Interviewer: The target is a Tir chaperone family protein from Janthinobacterium agaricidamnosum.

Target sequence: MNNTQFAYLMNALLQNLKIAAPGNLNQKVCTVNFNQQLSIHFVHHSPGFVDVICEAGILSAPNSAIVLRELLALNSLDGDAWPISVTLHNASNNLVVWSRQELAKLDVSTLLEVVRYIHAKAAMVRLHVEKTLALGEARKSSTMFRMAQLNRNVNK

Starting minibinder: MEELLKQLREALKSLFESFMESDFSEEEKEEIREKYKESIERVEKGDKSYILSLPRGKKGIIVLKISLEEDDDGEKYFHIVVDVILNN

Structure prediction before any mutation:
């Protein structure tokens, strides 16, 4: 029943993006990739729902408590129209931003709004991770340089 | 299985017809014809993934992939992947 609505919405989405759609297929997953940097997945796992999922980047080591705290803070609801989650795919360490949507309440216009919002939040998550890692690497590099200078001066 | 393969053949034909009615150049249409032929040959061989790429000149390419996959309950379905590769 809801598989037909899912396929309809995916085809309409692709048409809105000026991409020819394959029509009448029994599909449960649709993925759109942009220049290897942005992936959006639409997954029809449960009857009546679609999960809209955007990849936000791989969380690399070393992880800091500050990065993890910031990611948890991004899961605070602030009056958004949709429930949005920032989670980690454990097997890949890939950060994902996603929202589960009811197919019965969803049209193409609303789906596009969800996609835009999820993408913006994923970009914000990626920026936070990159800034936090850059600050961490800068501190580590400065500390290593100071230690190297001290060792040379003591020399001995 | 036969019903899913029938759906796939019809979808590929519909996509091909849509592309032939679009504003692609004759050279681009010929590339699409060749990719369509390759895709149909894969269906006849029973392959599980099919690729229809669209040349977009200087803007880049769009790659449409269709895969036959299976859920945890053993039910087969299609996974549609669209790769948009734009020249910067």
């Amino acid at each position: 029943m809801n598989n037909t609505q899912f396929a309809y919405l995916m085809n309409a989405l692709l048409q809105n993006l000026k991409i020819a759609a394959p029509g009448n297929l029994n599909q449960k997953v649709c993925t759109v990739n942009f220049n290897q940097q942005l992936s959006i997945h639409f997954v029809h796992h449960s009857p009546g729902f679609v999960d809209v999922i955007c990849e936000a980047g791989i969380l690399s080591a070393p992880n800091s408590a500050i990065v993890l705290r910031e990611l948890l803070a991004l899961n605070s609801l602030d009056g958004d129209a949709w429930p949005i989650s920032v989670t980690l795919h454990n097997a890949s360490n890939n950060l994902v931003v996603w929202s589960r949507q009811e197919l019965a309440k969803l049209d193409v216009s609303t789906l596009l709004e969800v996609v835009r919002y999820i993408h913006a939040k994923a970009a914000m998550v990626r920026l936070h991770v990159e800034k936090t890692l850059a600050l961490g690497e800068a501190r580590k590099s400065s500390t290593m340089f100071r230690m190297a200078q001290l060792n040379r001066n003591v020399n001995k | 299985m036969e019903e899913l393969l029938k759906q796939l053949r019809e979808a590929l034909k519909s996509l091909f017809e849509s592309f032939m009615e679009s504003d692609f150049s004759e050279e681009e249409k010929e590339e699409i014809r060749e990719k369509y032929k390759e895709s149909i040959e894969r269906v006849e061989k029973g392959d599980k993934s099919y690729i229809l790429s669209l040349p977009r000149g200087k803007k880049g390419i769009i790659v449409l992939k269709i895969s036959l996959e299976e859920d945890d309950d053993g039910e087969k379905y299609f996974h549609i992947v669209v790769d948009v590769i734009l020249n910067n």

All structures and binding changes here are computed predictions, unconfirmed by measurement.

Would methionine in place of binder Ile80, threonine in place of Val81 and isoleucine in place of Val84 strengthen the grip? Ile80 touches target Pro22 and Gln27; the valines touch target Thr31 and Phe34, respectively.

Designer: No, predicted binding stays roughly level, so the start remains the working design. Met80 reaches target Leu14 and Ile84 reaches target Ile19, but binder Val82 loses both, suggesting the packing is merely redistributed.

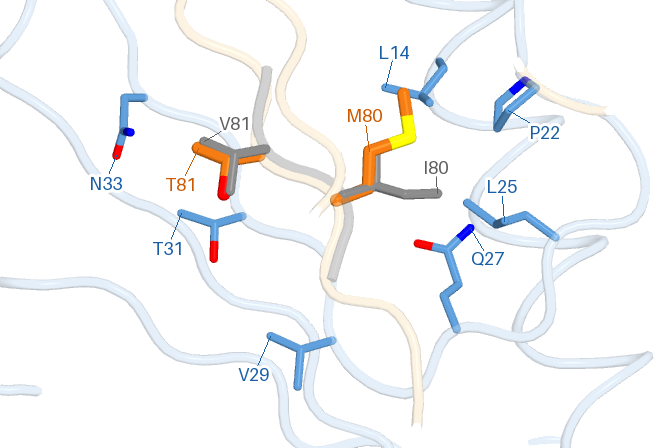
Methionine in place of Ile80 and threonine in place of Val81 (old gray, new orange), near target Leu14, Pro22 and Thr31 (blue). Dashes in these pictures mark polar contacts in a single prediction; a bond that most other predictions lack is treated as absent in the text.

Interviewer: Is phenylalanine in place of binder Tyr77, with isoleucine in place of Val82 and threonine in place of Ile85, an upgrade? Tyr77 touches target Lys28 and Val29, Val82 meets target Leu14 and Ile19, and Ile85 grazes target Asn35.

Designer: No, it's a predicted downgrade. Those contacts persist and Ile82 adds target Val32, leaving the decline unexplained.

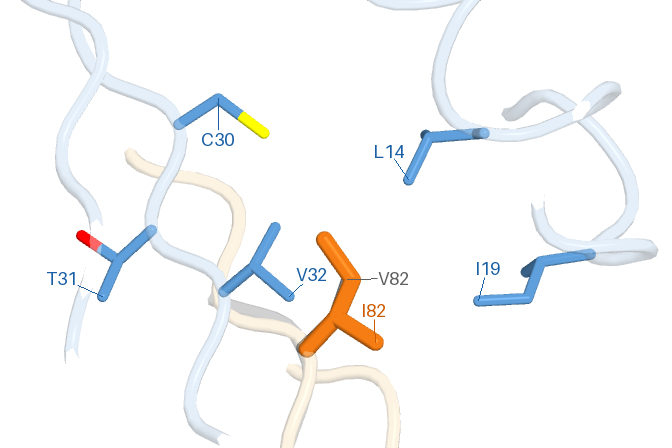
Isoleucine in place of Val82, near target Leu14, Ile19 and Val32.

Interviewer: Does tyrosine in place of binder Val81, with glycine in place of Leu86 and isoleucine in place of Asn88, weaken or strengthen the grip? Val81 touches target Thr31, Leu86's backbone hydrogen-bonds to target Asn35, and Asn88 has no lasting contact.

Designer: Neither, the modelled grip is essentially unchanged. Tyr81 adds a hydrogen bond to target Asn33, and Gly86 keeps the backbone bond, which needs no side chain.

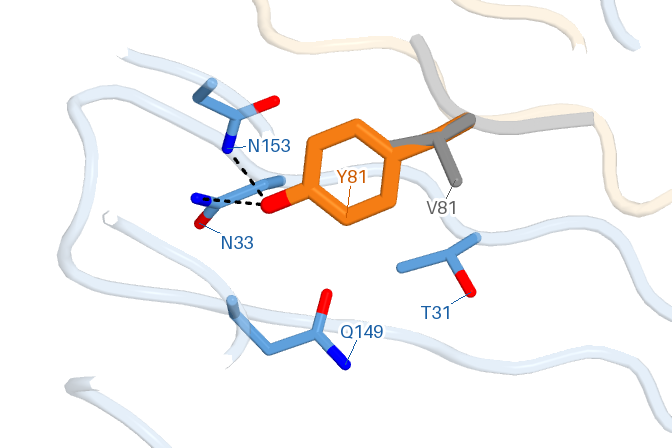
Tyrosine in place of Val81, near target Thr31 and Asn33.

Interviewer: Suppose the binder has tyrosine in place of Phe78, tyrosine in place of Val81 and asparagine in place of Leu86. Phe78 lies against the target loop at Leu25, Asn26 and Gln27. An upgrade?

Designer: No, more of a wash in the predictions. Tyr78 keeps those contacts, probably because it retains the aromatic ring.

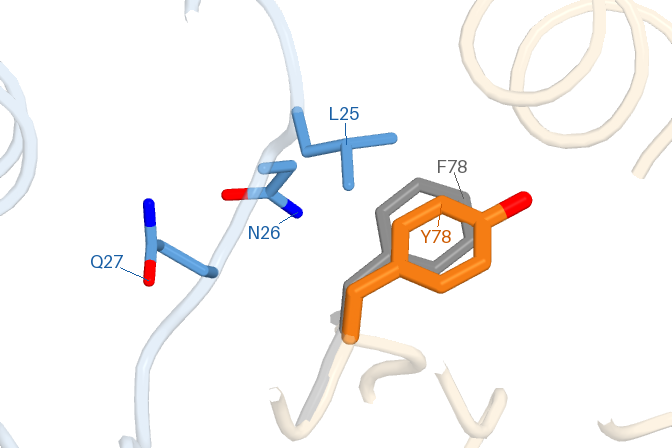
Tyrosine in place of Phe78, near target Leu25, Asn26 and Gln27.

Interviewer: True or false: methionine in place of binder Leu15, glutamate in place of Ser49 and isoleucine in place of Val84 would outperform the working design. Leu15, on the first helix, covers target Ala20 through Pro22, Ser49 has no stable partner, and Val84 meets target Phe34.

Designer: True, it is predicted to bind better and becomes the working design. Met15 keeps the same partners, while Ile84 adds target Leu17. Extra hydrophobic packing may help, but Ile84 also appears in an earlier tie, so the credit is uncertain.

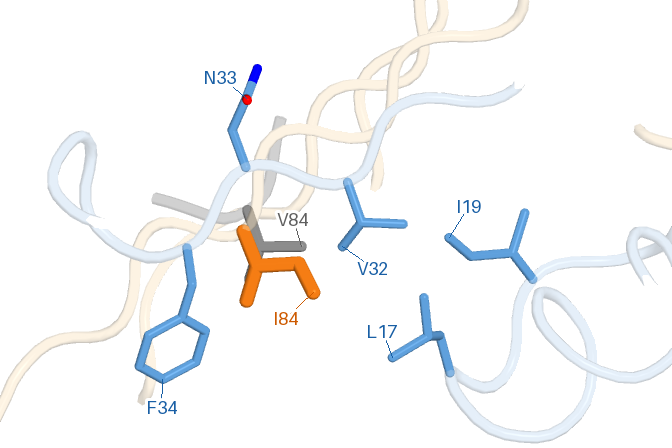
Isoleucine in place of Val84, near target Leu17 and Phe34.

Interviewer: Would glutamine in place of binder Leu4, methionine in place of Phe19 and leucine in place of Val82 strengthen the grip? Leu4 grazes target Asn26, Phe19 touches target Ile19 and Ala20, and Val82 meets target Ile19.

Designer: No, computed binding stays about level. Leu82 adds target Val32 while the helix contacts loosen, possibly an even trade.

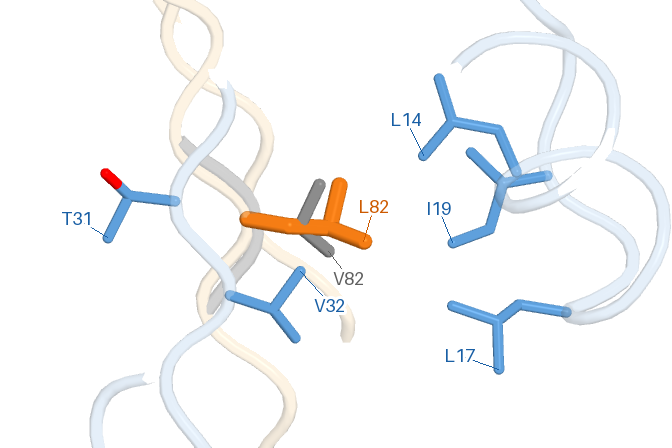
Leucine in place of Val82, near target Ile19 and Val32.

Interviewer: Is isoleucine in place of binder Leu54, with leucine in place of both Glu75 and Phe78, an upgrade? Leu54 touches target Ile19, Glu75 forms a salt bridge with target Lys28, and Phe78 covers target Leu25 and Asn26.

Designer: No, it's a large predicted downgrade. Ile54 loses contact, the salt bridge disappears, and Leu78 drops its backbone bond to target Lys28. Any of these could contribute.

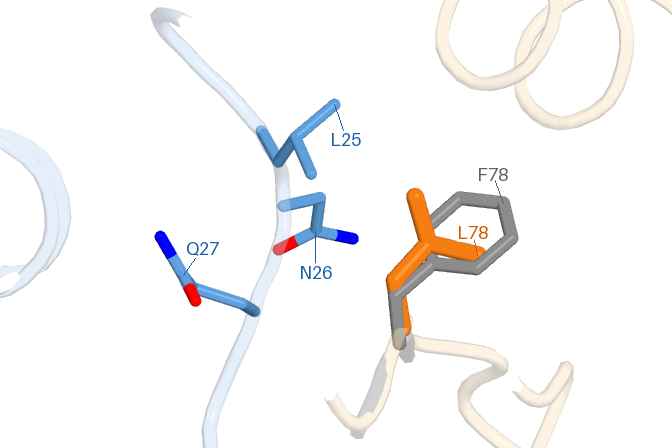
Leucine in place of Phe78, near target Leu25 and Asn26.

Interviewer: Does serine in place of binder Ala11, with glutamine in place of Lys76 and isoleucine in place of Phe78, weaken or strengthen the grip? Ala11 touches target Pro22 and Leu25; the other two bond through their backbones to target Asn26.

Designer: It weakens the predicted grip. Ser11 gains a hydrogen bond to target Pro22 and Ile78 stays paired, but binder Gln7, Ile66 and Ile80 lose contacts with the target loop. Perhaps that loop sits better against a flat ring.

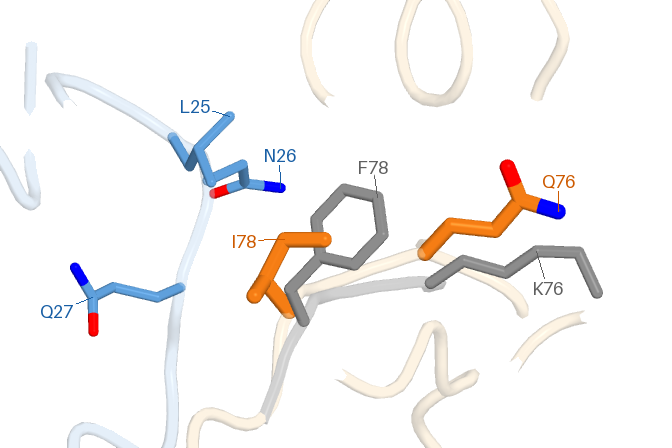
Isoleucine in place of Phe78 and glutamine in place of Lys76, near target Leu25 through Gln27.

Interviewer: Suppose the binder has tyrosine in place of both Gln7 and Met15, and threonine in place of Val82. Gln7 hydrogen-bonds to target Asn26, Met15 covers target Ala20 through Pro22, and Val82 meets target Ile19. An upgrade?

Designer: No, a large predicted downgrade, and the binder cannot be placed reliably. Crowding by the tyrosines or a hydroxyl among hydrophobic residues is plausible, but speculative.

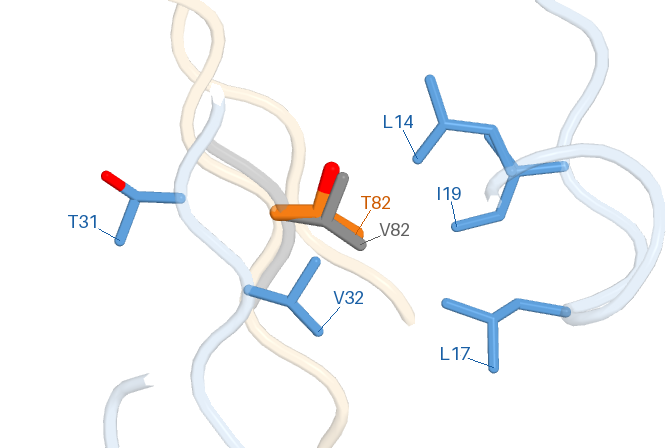
Threonine in place of Val82, with target Leu14, Ile19 and Val32.

Interviewer: True or false: serine in place of binder Glu10, leucine in place of Phe78 and threonine in place of Ile85 would outperform the working design. Glu10 and Ile85 only brush target Asn24 and Asn35, respectively; Phe78 pairs with target Asn26 and Lys28.

Designer: False, it is expected to underperform badly. Leu78 loses both backbone bonds and touches only target Gln27, again suggesting that the ring steadies this end of the strand.

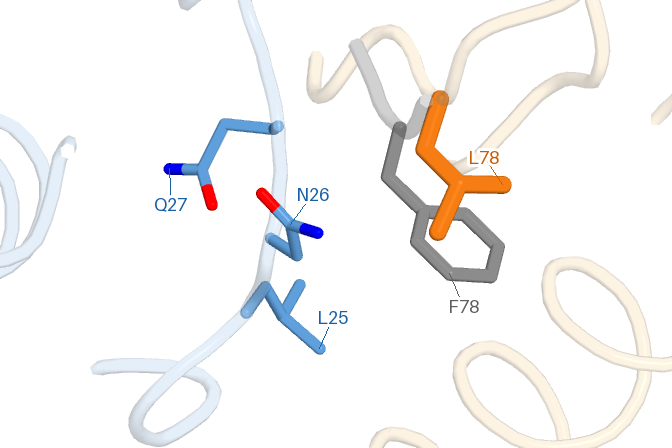
Leucine in place of Phe78, near target Leu25 through Gln27.

Interviewer: Would methionine in place of binder Ile80, serine in place of Asp83 and aspartate in place of Leu86 strengthen the grip? Ile80 touches target Pro22, Leu25 and Gln27; the others hydrogen-bond to target Asn33 and Asn35, respectively.

Designer: No, predicted binding hardly moves. Met80 shifts toward target Leu14, Ser83 keeps its bond, and Asp86 adds another to target Asn35. Such polar bonds may gain little because water competes for them.

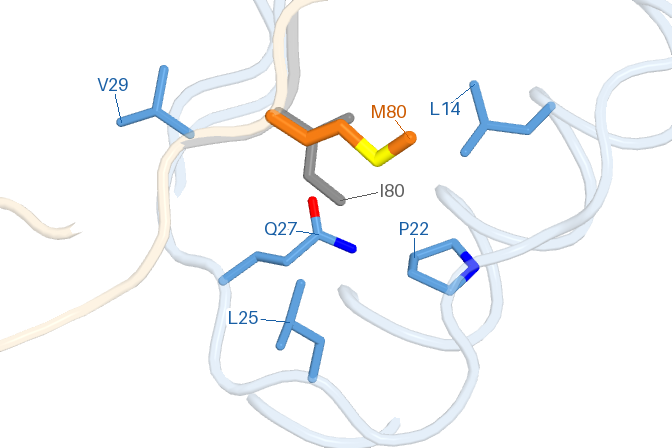
Methionine in place of Ile80, near target Leu14 and Pro22.

Interviewer: Is glutamine in place of binder Ser18, with threonine in place of Ile66 and histidine in place of Glu75, an upgrade? Ser18 grazes target Ala20, Ile66 touches target Leu25, and Glu75 pairs with target Lys28.

Designer: No, it's a steep computed downgrade. Gln18 bonds to the backbone of target Ala21, but losing the salt bridge and hydrophobic cover over target Leu25 probably outweighs that.

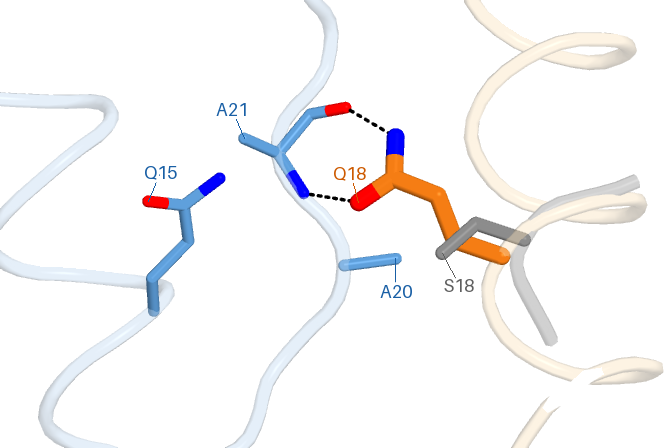
Glutamine in place of Ser18, near target Ala20 and Ala21.

Interviewer: Does isoleucine in place of binder Leu8, with glutamine in place of Leu64 and tryptophan in place of Leu86, weaken or strengthen the grip? Leu8 touches target Leu25, Leu64 brushes target Ile19, and Leu86 bonds to target Asn35.

Designer: It weakens the modelled grip. Gln64 gains a hydrogen bond to target Ala20, but binder Ile8 and Ala11 ease off target Leu25, which may cost more.

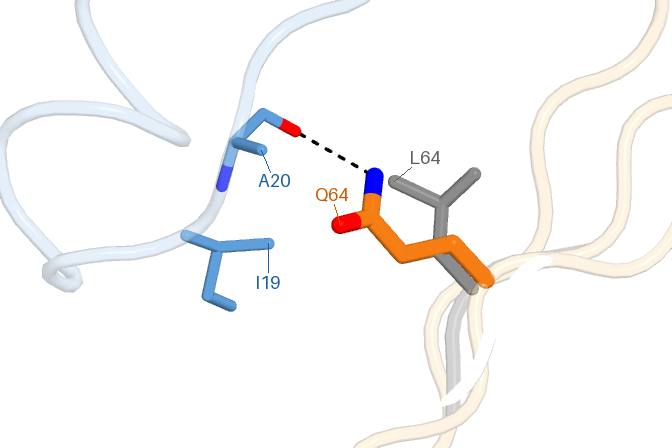
Glutamine in place of Leu64, near target Ile19 and Ala20.

Interviewer: Suppose the binder has leucine in place of Tyr77, threonine in place of Val82 and tryptophan in place of Ile84. Tyr77 touches target Lys28, Val29 and His45; the others cover target Leu17, Ile19 and Phe34. An upgrade?

Designer: No, a large predicted downgrade, with no trustworthy arrangement of the complex. Both designs containing Thr82 end this way, hinting that polarity suits this position poorly, though neither isolates it.

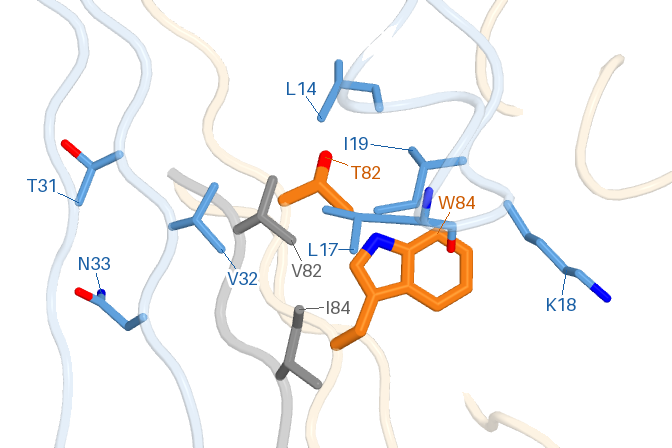
Tryptophan in place of Ile84 and threonine in place of Val82, overlaid on the earlier design's pose near target Leu17 and Ile19.

Interviewer: True or false: proline in place of binder Ser18, methionine in place of Ile62 and aspartate in place of Tyr77 would outperform the working design. Ser18 grazes target Ala20, Ile62 meets target Ile19, and Tyr77 covers target Lys28, Val29 and His45.

Designer: False, predicted binding is far weaker. Asp77 retains only target Lys28, binder Asp71 loses its salt bridge to that lysine, and backbone bonds to target Asn26 break. The missing ring may be responsible, and proline may also distort the helix.

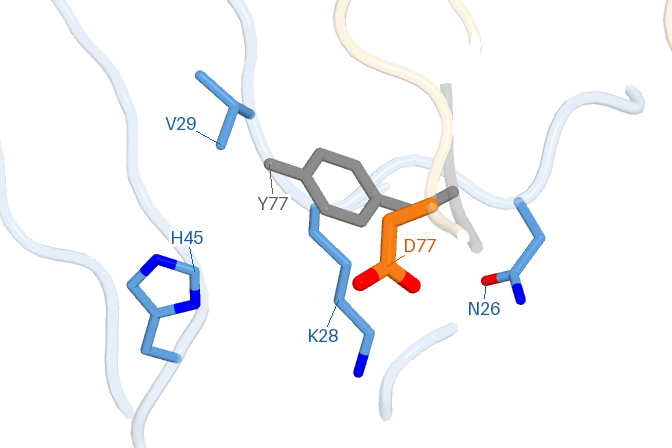
Aspartate in place of Tyr77, near target Lys28, Val29 and His45.

Interviewer: Would asparagine in place of binder Ser14, tryptophan in place of Leu54 and aspartate in place of Leu86 strengthen the grip? Ser14 has no lasting contact, Leu54 touches target Ile19, and Leu86 bonds to target Asn35.

Designer: Yes, predicted binding strengthens, and these mutations are kept. Trp54 rests on target Ala20, Asp86 lies against target Asn35, and binder Val82 regains target Leu14. The larger ring may help, since Asp86 also appears in a tie, but no mutation is tested alone.

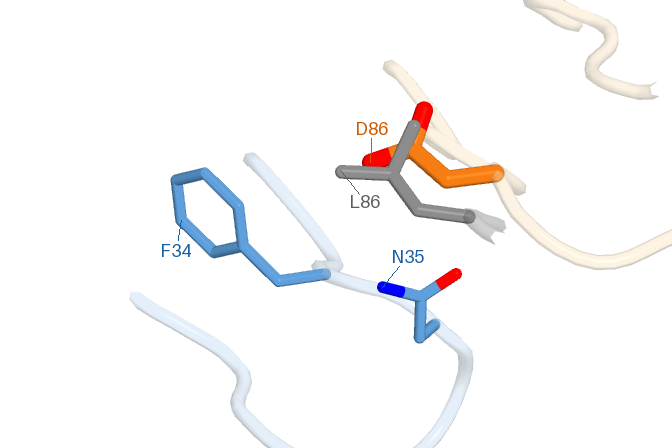
Aspartate in place of Leu86, near target Phe34 and Asn35.

Interviewer: Which design is best overall?

Designer: That one, predicted to bind far better than the start. It carries Asn14, Met15, Glu49, Trp54, Ile84 and Asp86.

Final sequence: MEELLKQLREALKNMFESFMESDFSEEEKEEIREKYKESIERVEKGDKEYILSWPRGKKGIIVLKISLEEDDDGEKYFHIVVDIIDNN

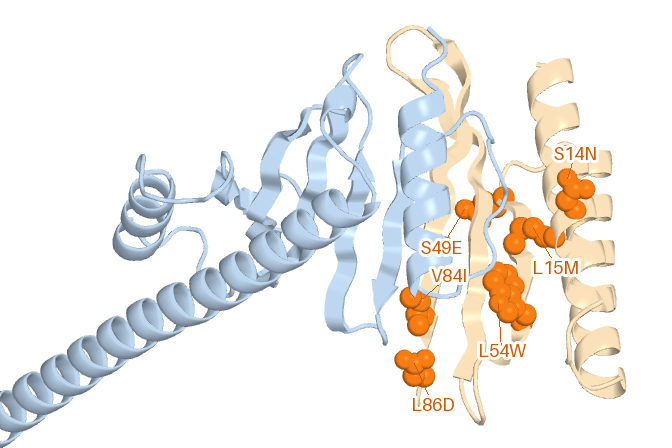
The final complex, with the target pale blue, the binder pale orange and the changed side chains as orange spheres.

Interviewer: What does this target want from a binder?

Designer: The predictions favor a binder strand whose backbone pairs along target Asn26 through Asn35, with tyrosine at 77, an aromatic ring at 78 and aliphatic side chains at 80, 82 and 84. They also favor hydrophobic binder residues at 8, 11, 15, 54, 62 and 66 against the target loop from Ile19 to Leu25, and acidic ones at 71 and 75 beside target Lys28. Binder positions 81 and 86 seem more tolerant.

Because the mutations come in groups, the cautions are inferences: avoid removing the rings at binder 77 and 78, making 82 polar, or trading packing on target Leu25 for an extra hydrogen bond.